Scientist: What is the target, and where does the antibody sit on it?

Colleague: It is a MoaF-like domain-containing protein. The modelled site spans several strands and nearby loops, mixing charged side chains with leucine, valine and tryptophan.

Scientist: The target sequence is: MTAPLPGFAGHTYLFQVDNGAAFRNAYSADGTRLRWEGLGESAGQWDDVALHVAEVGPQLYFVSWTESSGLTVSHVMDLAKLTVRAFWTYEGEGGRVGELHTGTLEQVV

The starting antibody Fv is: VH: QVELVQSGAEVKKPGESLKISCKGSGYTSDFYKIGWVRQAPGKGLEWMGEILIDKSIIEYSPSFQGQVTISADKSISTAYLQWSSLKASDTAMYYCARTSLEVYDEVYWGQGTLVTVSS VL: DIALTQPASVSGSPGQSITISCTGTSSDDKDFDFVSWYQQHPGKAPKLMIYEVSKRPSGVSNRFSGSKSGNTASLTISGLQAEDEADYYCSSGAFFRIIGVFGGGTKLTVL

Modelled complex:
């Protein structure tokens, strides 16, 4: 038997990040895909991505993906505390850049 | 039943300020957006921007960025569209529209607010 | 920012089918995954007829259908009726946005 579906499967969350960015994250019913969109200052940005998911504790998930833009994102999602730690990587002027962000999530569906 | 009621028609002079409102009722969720759509007389629809009420997250159309202010008071389920100095070209019908972060197949419209700015 | 082009007018006779086009200025097909169509009768607020290119909201007649090819979306009205005479607008927004940039509108006349 494969592991049970992740707790975020089939749900939609509002993410708010410590840099002021906000996103709507909609997870597929089987927990394998994410459709996200930027809100406010991030409006107009979006992608539909395949997820790499590992359950690393009760209601605690390591979730990673790559985007069409070349941005790579890894989340530690804590559904018990409704928090996220996000590591973003992208190509910068002097090579690959990594940024660590923290945030909150709220289920909207 | 979702209902949006907009403030009444306005007749103004150039240079005057104005704030119009869109009050909602019948909502079953806190996660919704109120958008503003302009229609000049005899012209088409123009999306101006929107606000996610609960978090006051605002997006403006590039054409209207800096031209108007969108705001809300979530305690009374009301969104606002505001001008600091009206121009004759602001004469138009202004609609508010409610959409949801939860449901993508529904749009609820206010009745419209006619703003007339005459020189 | 995307601009949407619609024909200024189309016409048809009762019982016929007509198609209204909506062409974007972007070459990115992704911009057209979430096209909506609105009907507006004179003096009334717009009404959502189609969302996500081809889906109908509850209560909208199956005579209305939507499609896209590349950067052109289409609204087709079959079995044309007098009450279909109205202005029709496409609206495009990225990712589940039902209301975004509007096309210039198309006046449908039923002869």
């Amino acid at each position: 038997m494969t592991a049970p579906l992740p707790g975020f499967a089939g749900h939609t969350y509002l993410f708010q990040v410590d840099n002021g960015a906000a996103f709507r994250n909609a997870y597929s019913a089987d927990g394998t895909r994410l459709r996200w969109e930027g809100l406010g200052e991030s409006a107009g940005q979006w992608d539909d991505v395949a997820l790499h998911v590992a359950e690393v504790g009760p209601q605690l998930y390591f979730v990673s993906w790559t985007e069409s833009s070349g941005l790579t994102v890894s989340h530690v999602m804590d559904l018990a505390k409704l928090t996220v730690r996000a590591f973003w990587t992208y190509e910068g002027e002097g090579g690959r850049v990594g940024e660590l962000h923290t945030g909150t999530l709220e289920q909207v569906v | 039943q979702v209902e949006l009621v907009q403030s009444g028609a306005e007749v103004k002079k150039p240079g005057e300020s104005l704030k119009i409102s869109c009050k909602g009722s019948g909502y079953t969720s806190d996660f919704y957006k109120i958008g503003w759509v302009r229609q000049a007389p005899g012209k088409g629809l123009e999306w101006m921007g929107e606000i996610l009420i609960d978090k006051s997250i605002i997006e403006y159309s590039p054409s209207f960025q800096g031209q108007v202010t969108i705001s809300a008071d979530k305690s009374i389920s009301t969104a606002y569209l505001q001008w600091s100095s009206l121009k004759a070209s602001d004469t138009a019908m202004y609609y508010c529209a409610r959409t949801s972060l939860e449901v993508y197949d529904e749009v609820y419209w206010g009745q419209g607010t006619l703003v007339t700015v005459s020189s | 920012d995307i601009a949407l082009t619609q024909p200024a007018s189309v016409s048809g006779s009762p019982g016929q089918s007509i198609t209204i086009s909506c062409t974007g200025t972007s070459s990115d097909d992704k911009d057209f995954d979430f096209v909506s169509w609105y009907q507006q009768h004179p003096g009334k607020a717009p009404k959502l007829m189609i969302y996500e290119v081809s889906k109908r909201p509850s209560g909208v007649s199956n005579r209305f259908s939507g499609s896209k090819s590349g950067n052109t979306a289409s609204l087709t009205i079959s079995g044309l009726q007098a009450e279909d005479e109205a202005d029709y607008y496409c609206s495009s927004g990225a990712f589940f946005r039902i209301i975004g940039v509007f096309g210039g509108g198309t006046k449908l006349t039923v002869l």

How are changes to it judged?

Colleague: Structures and outcomes are computed rather than measured, with each change's effect inferred from how a model rates the predicted interface. Each mutant is built on the best design so far and compared with it. Numbering runs sequentially along each chain, without an antibody scheme.

Scientist: What does heavy-chain Glu102Leu, in CDR-H3, do?

Colleague: The modelled interface deteriorates. The glutamate rests against target Val109, so leucine might seem a natural partner, but the mutant cannot be placed reliably. Glutamate's charge or polarity may matter here, and it stays.

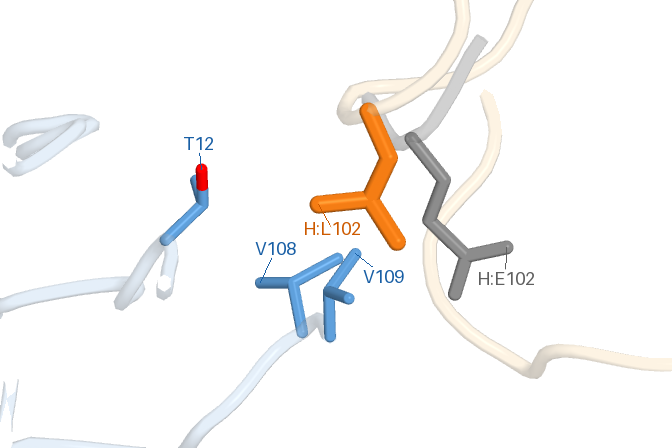
Heavy-chain Glu102Leu, with the old side chain gray, the new one orange, and target Thr12, Val108 and Val109 blue. Dashes in these pictures mark polar contacts in a single prediction; the text counts only contacts that most of the models share.

Scientist: And light-chain Phe95Gly, in CDR-L3?

Colleague: The interface improves, making this the best design so far. Phenylalanine lies against target Arg35 and Trp46, whereas glycine only grazes Trp46. Elsewhere, heavy-chain Phe31 gains contact with target Leu14. Removing the ring may let the antibody settle differently.

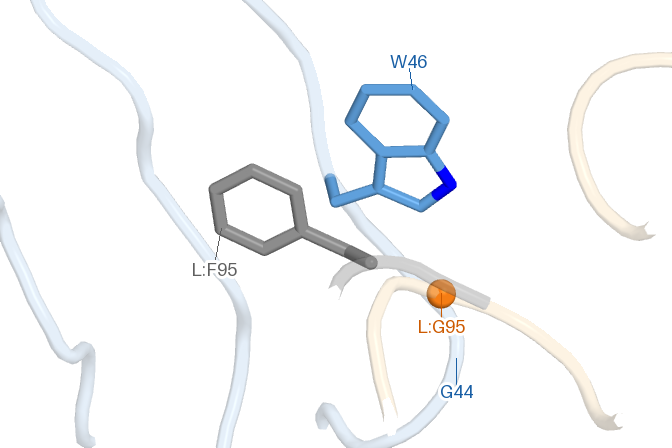
Light-chain Phe95Gly near target Gly44 and Trp46, with the old binder laid onto the new pose.

Scientist: What about its neighbour, light-chain Phe96His?

Colleague: The interface deteriorates sharply. Phenylalanine covers target Arg35, Trp36 and Glu37, and with histidine no dependable arrangement emerges. A smaller, more polar ring may be a poor substitute for that packing.

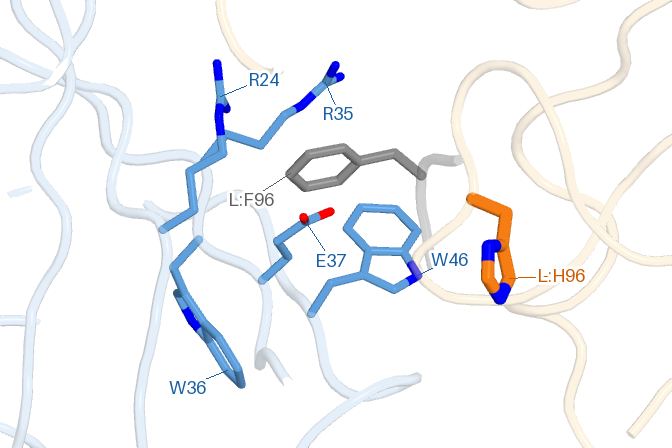
Light-chain Phe96His laid onto the earlier pose, near target Arg35, Trp36 and Glu37.

Scientist: How does heavy-chain Lys33Ala, in CDR-H1, fare?

Colleague: It brings a large deterioration. Lysine forms a salt bridge with target Glu37, and the alanine mutant's placement is uncertain. Alanine removes both charge and bulk, so this mutant alone cannot tell us which matters.

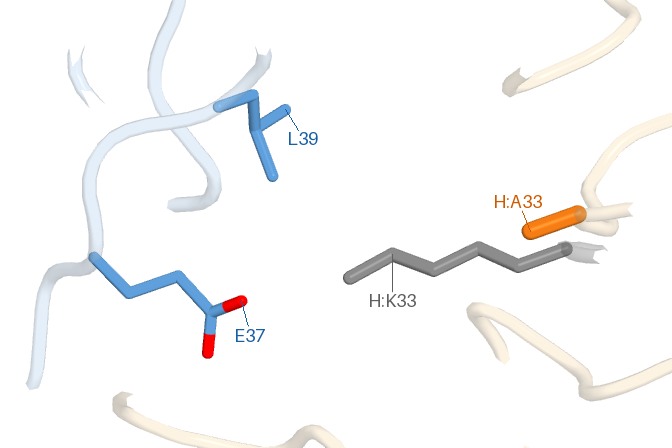
Heavy-chain Lys33Ala beside target Glu37 and Leu39.

Scientist: What happens with light-chain Lys30Met, in CDR-L1?

Colleague: The modelled interface deteriorates greatly. Lysine lies along target Trp46, hydrogen-bonds to its backbone and forms a salt bridge with target Asp47. Methionine offers a long side chain without the charged tip, and yields no trustworthy pose. That suggests the tip matters.

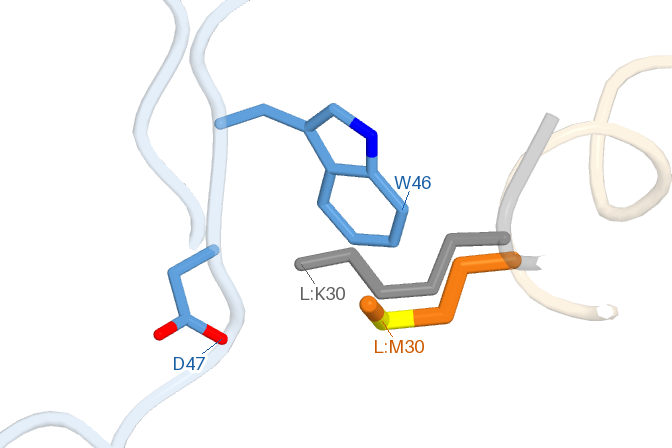
Light-chain Lys30Met laid onto the earlier pose, beside target Trp46 and Asp47.

Scientist: And light-chain Phe96Asn?

Colleague: Again the deterioration is large, and the complex is uncertain. A small, polar amide probably cannot replace the broad surface that phenylalanine presents to target Arg35, Trp36 and Glu37.

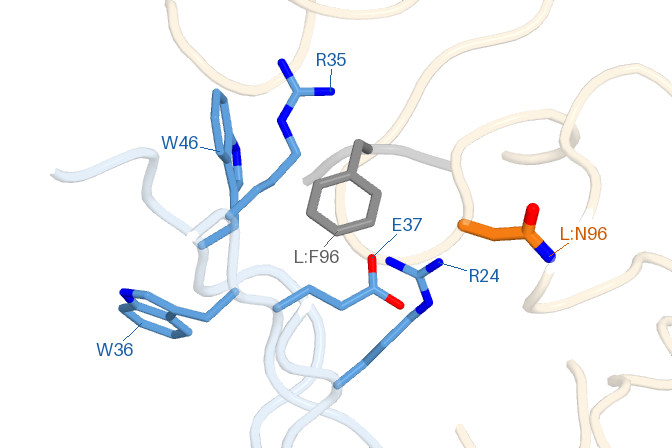
Light-chain Phe96Asn laid onto the earlier pose, near target Arg35, Trp36 and Glu37.

Scientist: What does heavy-chain Lys33Ile give?

Colleague: The interface holds about level, so lysine stays. Isoleucine loses the salt bridge to target Glu37 and makes no lasting target contact, while heavy-chain Leu52 picks up target Leu14. The bridge therefore looks dispensable. Given the alanine result, bulk here may support the surrounding loops.

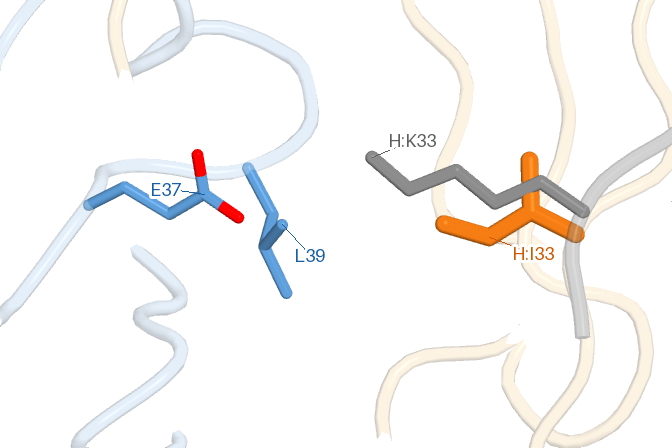
Heavy-chain Lys33Ile beside target Glu37 and Leu39.

Scientist: How about light-chain Gly95His?

Colleague: There is little difference, and glycine is kept. Where glycine brushes target Trp46, histidine hydrogen-bonds to the backbone of target Gly44. Heavy-chain Leu52 also meets target Leu14, and heavy-chain Tyr104 hydrogen-bonds to target Glu37. Added contacts do not necessarily make a better interface.

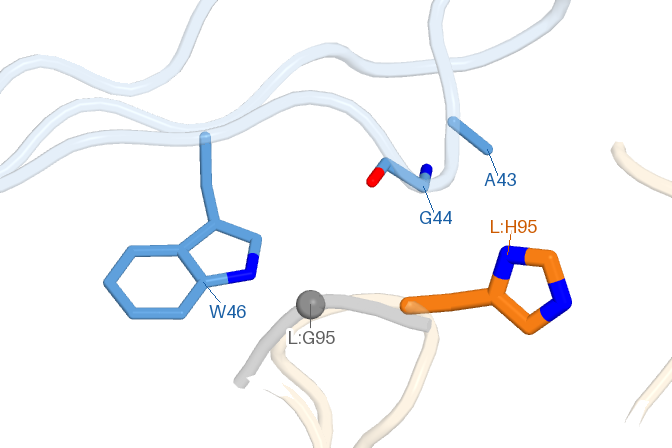
Light-chain Gly95His with target Ala43, Gly44 and Trp46.

Scientist: And light-chain Phe96Tyr?

Colleague: The interface deteriorates, though less than with histidine or asparagine. Tyrosine retains the ring that meets target Arg35, Trp36 and Glu37, yet the mutant has no reliable placement. Its added hydroxyl may be hard to accommodate.

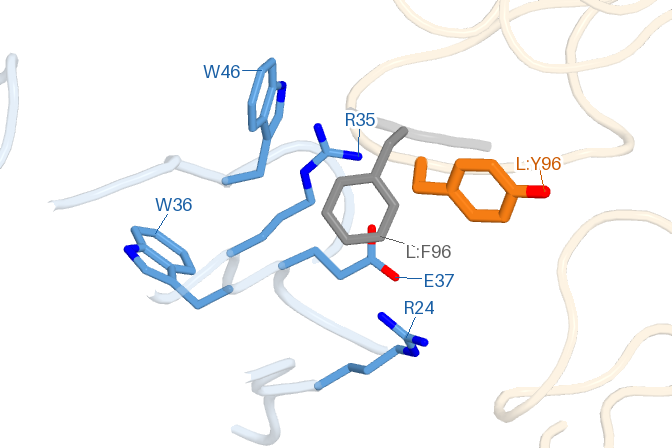
Light-chain Phe96Tyr near target Arg35, Trp36 and Glu37.

Scientist: What comes of light-chain Lys30Phe?

Colleague: A steep deterioration. A ring could in principle stack on target Trp46, but it cannot reproduce lysine's hydrogen bond to that backbone or its salt bridge to target Asp47, and no convincing pose appears. As with methionine, hydrophobic surface seems insufficient.

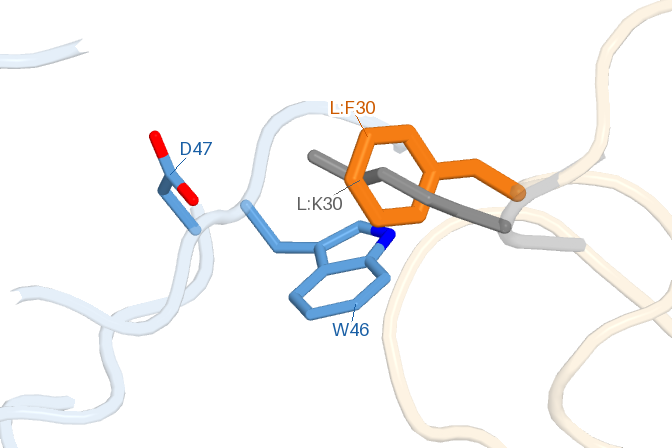
Light-chain Lys30Phe laid onto the earlier pose, beside target Trp46 and Asp47.

Scientist: What about heavy-chain Lys55His, in CDR-H2?

Colleague: The modelled interface improves, and histidine is carried forward. It keeps lysine's contact with target Leu14 and replaces the salt bridge to target Glu106 with a hydrogen bond. Heavy-chain Asp54 no longer sits close to that like-charged glutamate. Heavy-chain Leu101 also gains packing against target Leu39, and heavy-chain Tyr104 a hydrogen bond to target Glu37. The benefit may come from this wider adjustment.

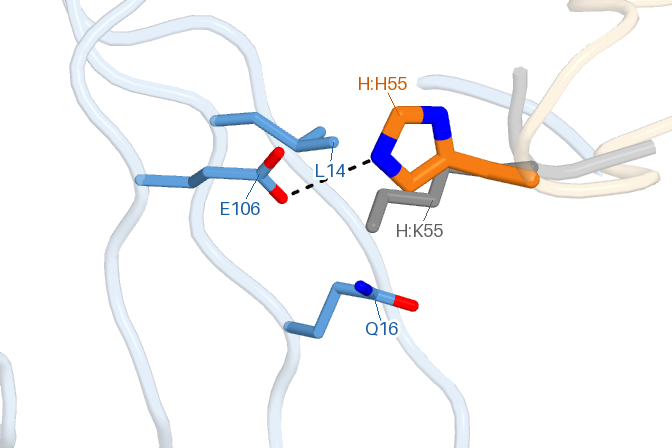
Heavy-chain Lys55His with target Leu14, Gln16 and Glu106.

Scientist: And light-chain Phe96Pro?

Colleague: This improves the interface and joins the best design so far. Just before the change, phenylalanine touches target Arg35 and Glu37, with a backbone hydrogen bond to the latter. Proline instead nestles against target Glu37 and Trp46. Heavy-chain Glu102 gains a backbone hydrogen bond to target Arg24, while heavy-chain Tyr104 loses its hydrogen bond to that arginine and leans on target Glu37. Unlike the other replacements here, proline has a nonpolar side chain and restricts the backbone, which may suit this loop, although it also enters a slightly different design.

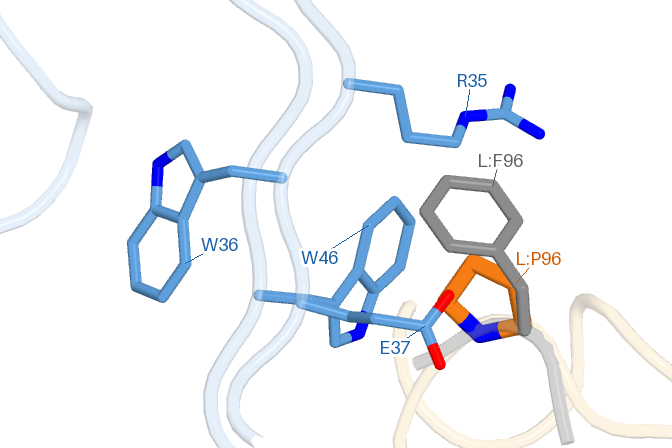
Light-chain Phe96Pro with target Arg35, Glu37 and Trp46.

Scientist: What does light-chain Gly95Phe do in this setting?

Colleague: The interface deteriorates, so glycine remains. The ring regains target Arg35 and Trp46, but heavy-chain Glu102 loses its backbone bond to target Arg24, and heavy-chain Tyr104 its packing against target Glu37. Local contact seems to come at the expense of CDR-H3. Since histidine is tolerated in an earlier design, size alone is unlikely to be the reason.

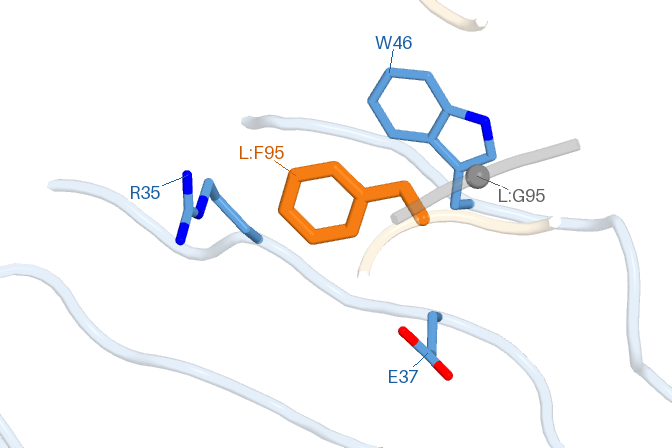
Light-chain Gly95Phe with target Arg35, Glu37 and Trp46.

Scientist: How does heavy-chain Glu102Arg turn out?

Colleague: The modelled interface deteriorates severely. Glutamate now touches target Val108 and bonds through its backbone to target Arg24, while the arginine mutant cannot be positioned with confidence. A positive charge near Arg24 may be repelled. That fits the milder setback with leucine, which only removes the negative charge.

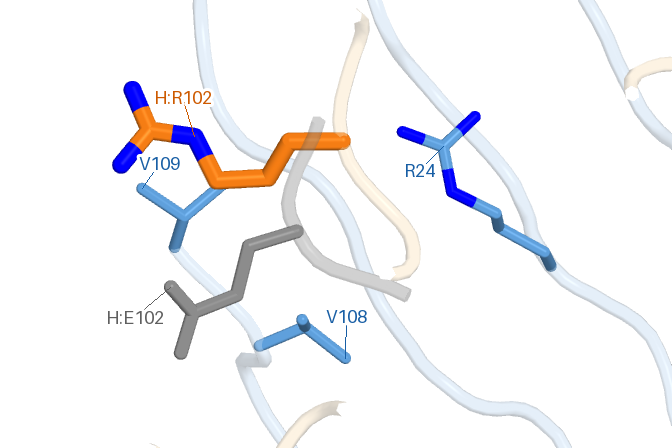
Heavy-chain Glu102Arg laid onto the earlier pose, near target Arg24, Val108 and Val109.

Scientist: And heavy-chain Ile58Glu, in CDR-H2?

Colleague: The interface is essentially unchanged, and isoleucine stays. Either residue only skims target Gly40 and Glu41, which probably explains why such different chemistry matters so little.

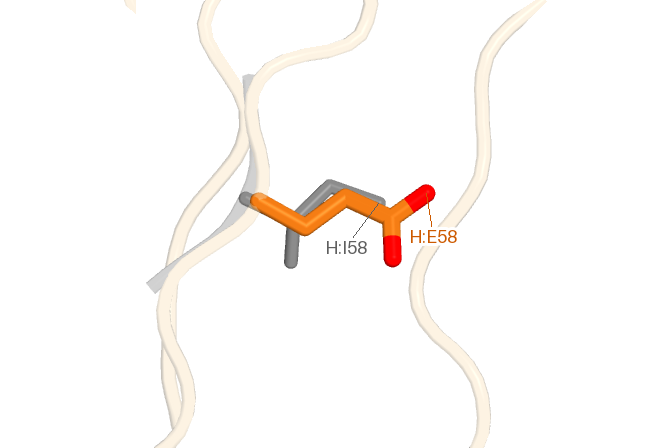
Heavy-chain Ile58Glu, with no target residue close enough to be drawn.

Scientist: What about heavy-chain Asp30Lys, in CDR-H1?

Colleague: The interface improves, and the change is kept. Aspartate has no consistent target contact, whereas lysine lies against target Glu106 and forms a salt bridge with it. Its longer reach and positive charge appear well matched to that acidic side chain.

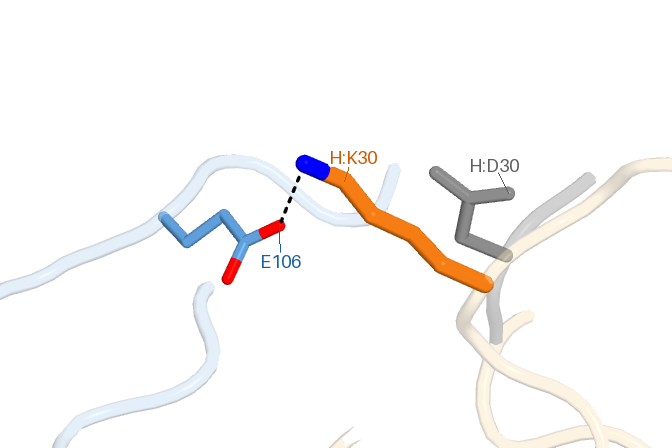
Heavy-chain Asp30Lys beside target Glu106.

Scientist: And heavy-chain Ile57Glu, in CDR-H2?

Colleague: Here the interface deteriorates. Isoleucine sits against target Leu39, while glutamate meets target Ala22 instead. Heavy-chain Leu101 loses Leu39 too, and heavy-chain Asp54 again approaches target Glu106. The charge probably disrupts a small hydrophobic cluster, and isoleucine is retained.

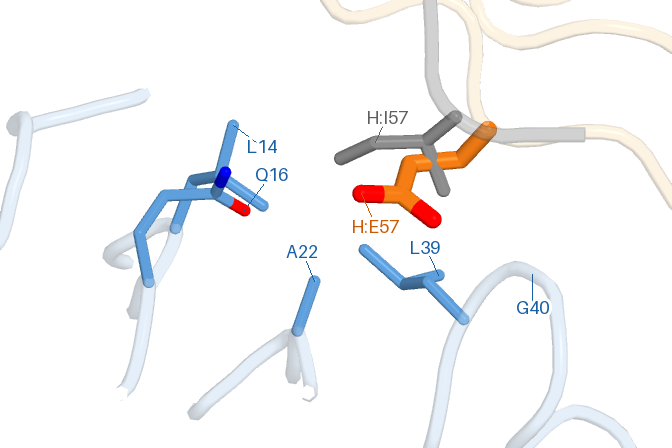
Heavy-chain Ile57Glu with target Leu14, Ala22 and Leu39.

Scientist: Which design comes out best overall?

Colleague: The one combining heavy-chain Asp30Lys and Lys55His with light-chain Phe95Gly and Phe96Pro. Its modelled interface improves greatly on the start and is predicted with confidence.

Its sequence is: VH: QVELVQSGAEVKKPGESLKISCKGSGYTSKFYKIGWVRQAPGKGLEWMGEILIDHSIIEYSPSFQGQVTISADKSISTAYLQWSSLKASDTAMYYCARTSLEVYDEVYWGQGTLVTVSS VL: DIALTQPASVSGSPGQSITISCTGTSSDDKDFDFVSWYQQHPGKAPKLMIYEVSKRPSGVSNRFSGSKSGNTASLTISGLQAEDEADYYCSSGAGPRIIGVFGGGTKLTVL

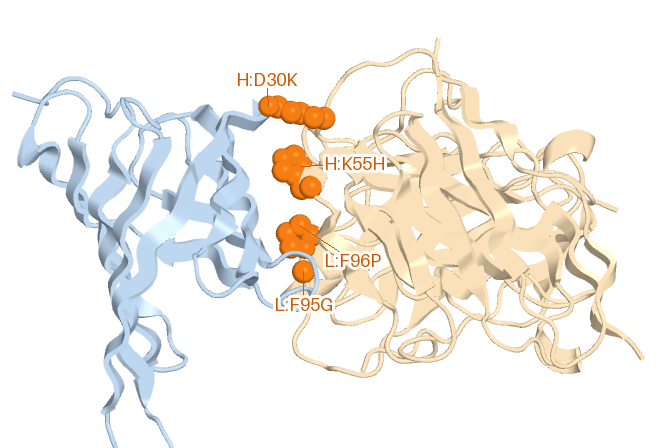
The whole final complex, with the target pale blue, the binder pale orange and side chains that differ from the start as orange spheres.

Scientist: So what does this target want from a binder?

Colleague: The predictions favor lysines facing two acidic spots: light-chain Lys30 at target Asp47, and heavy-chain Lys30 at target Glu106, which also takes a hydrogen bond from heavy-chain His55. They favor hydrophobic cover too, with heavy-chain Ile57 and Leu101 on target Leu39, heavy-chain Phe31 on target Val108, and light-chain Phe34 and Pro96 on target Trp46. Heavy-chain Leu101, Glu102 and Tyr104 engage target Arg24, and the tyrosine also bonds to target Glu37. For positions never changed, these roles rest on contacts alone.

In the light chain, the predictions disfavor hydrophobic replacements for Lys30, phenylalanine at 95, where glycine suffices, and polar side chains at 96. In the heavy chain, they disfavor trimming position 33 to alanine, placing glutamate at 57, and exchanging Glu102 for leucine or, especially, arginine.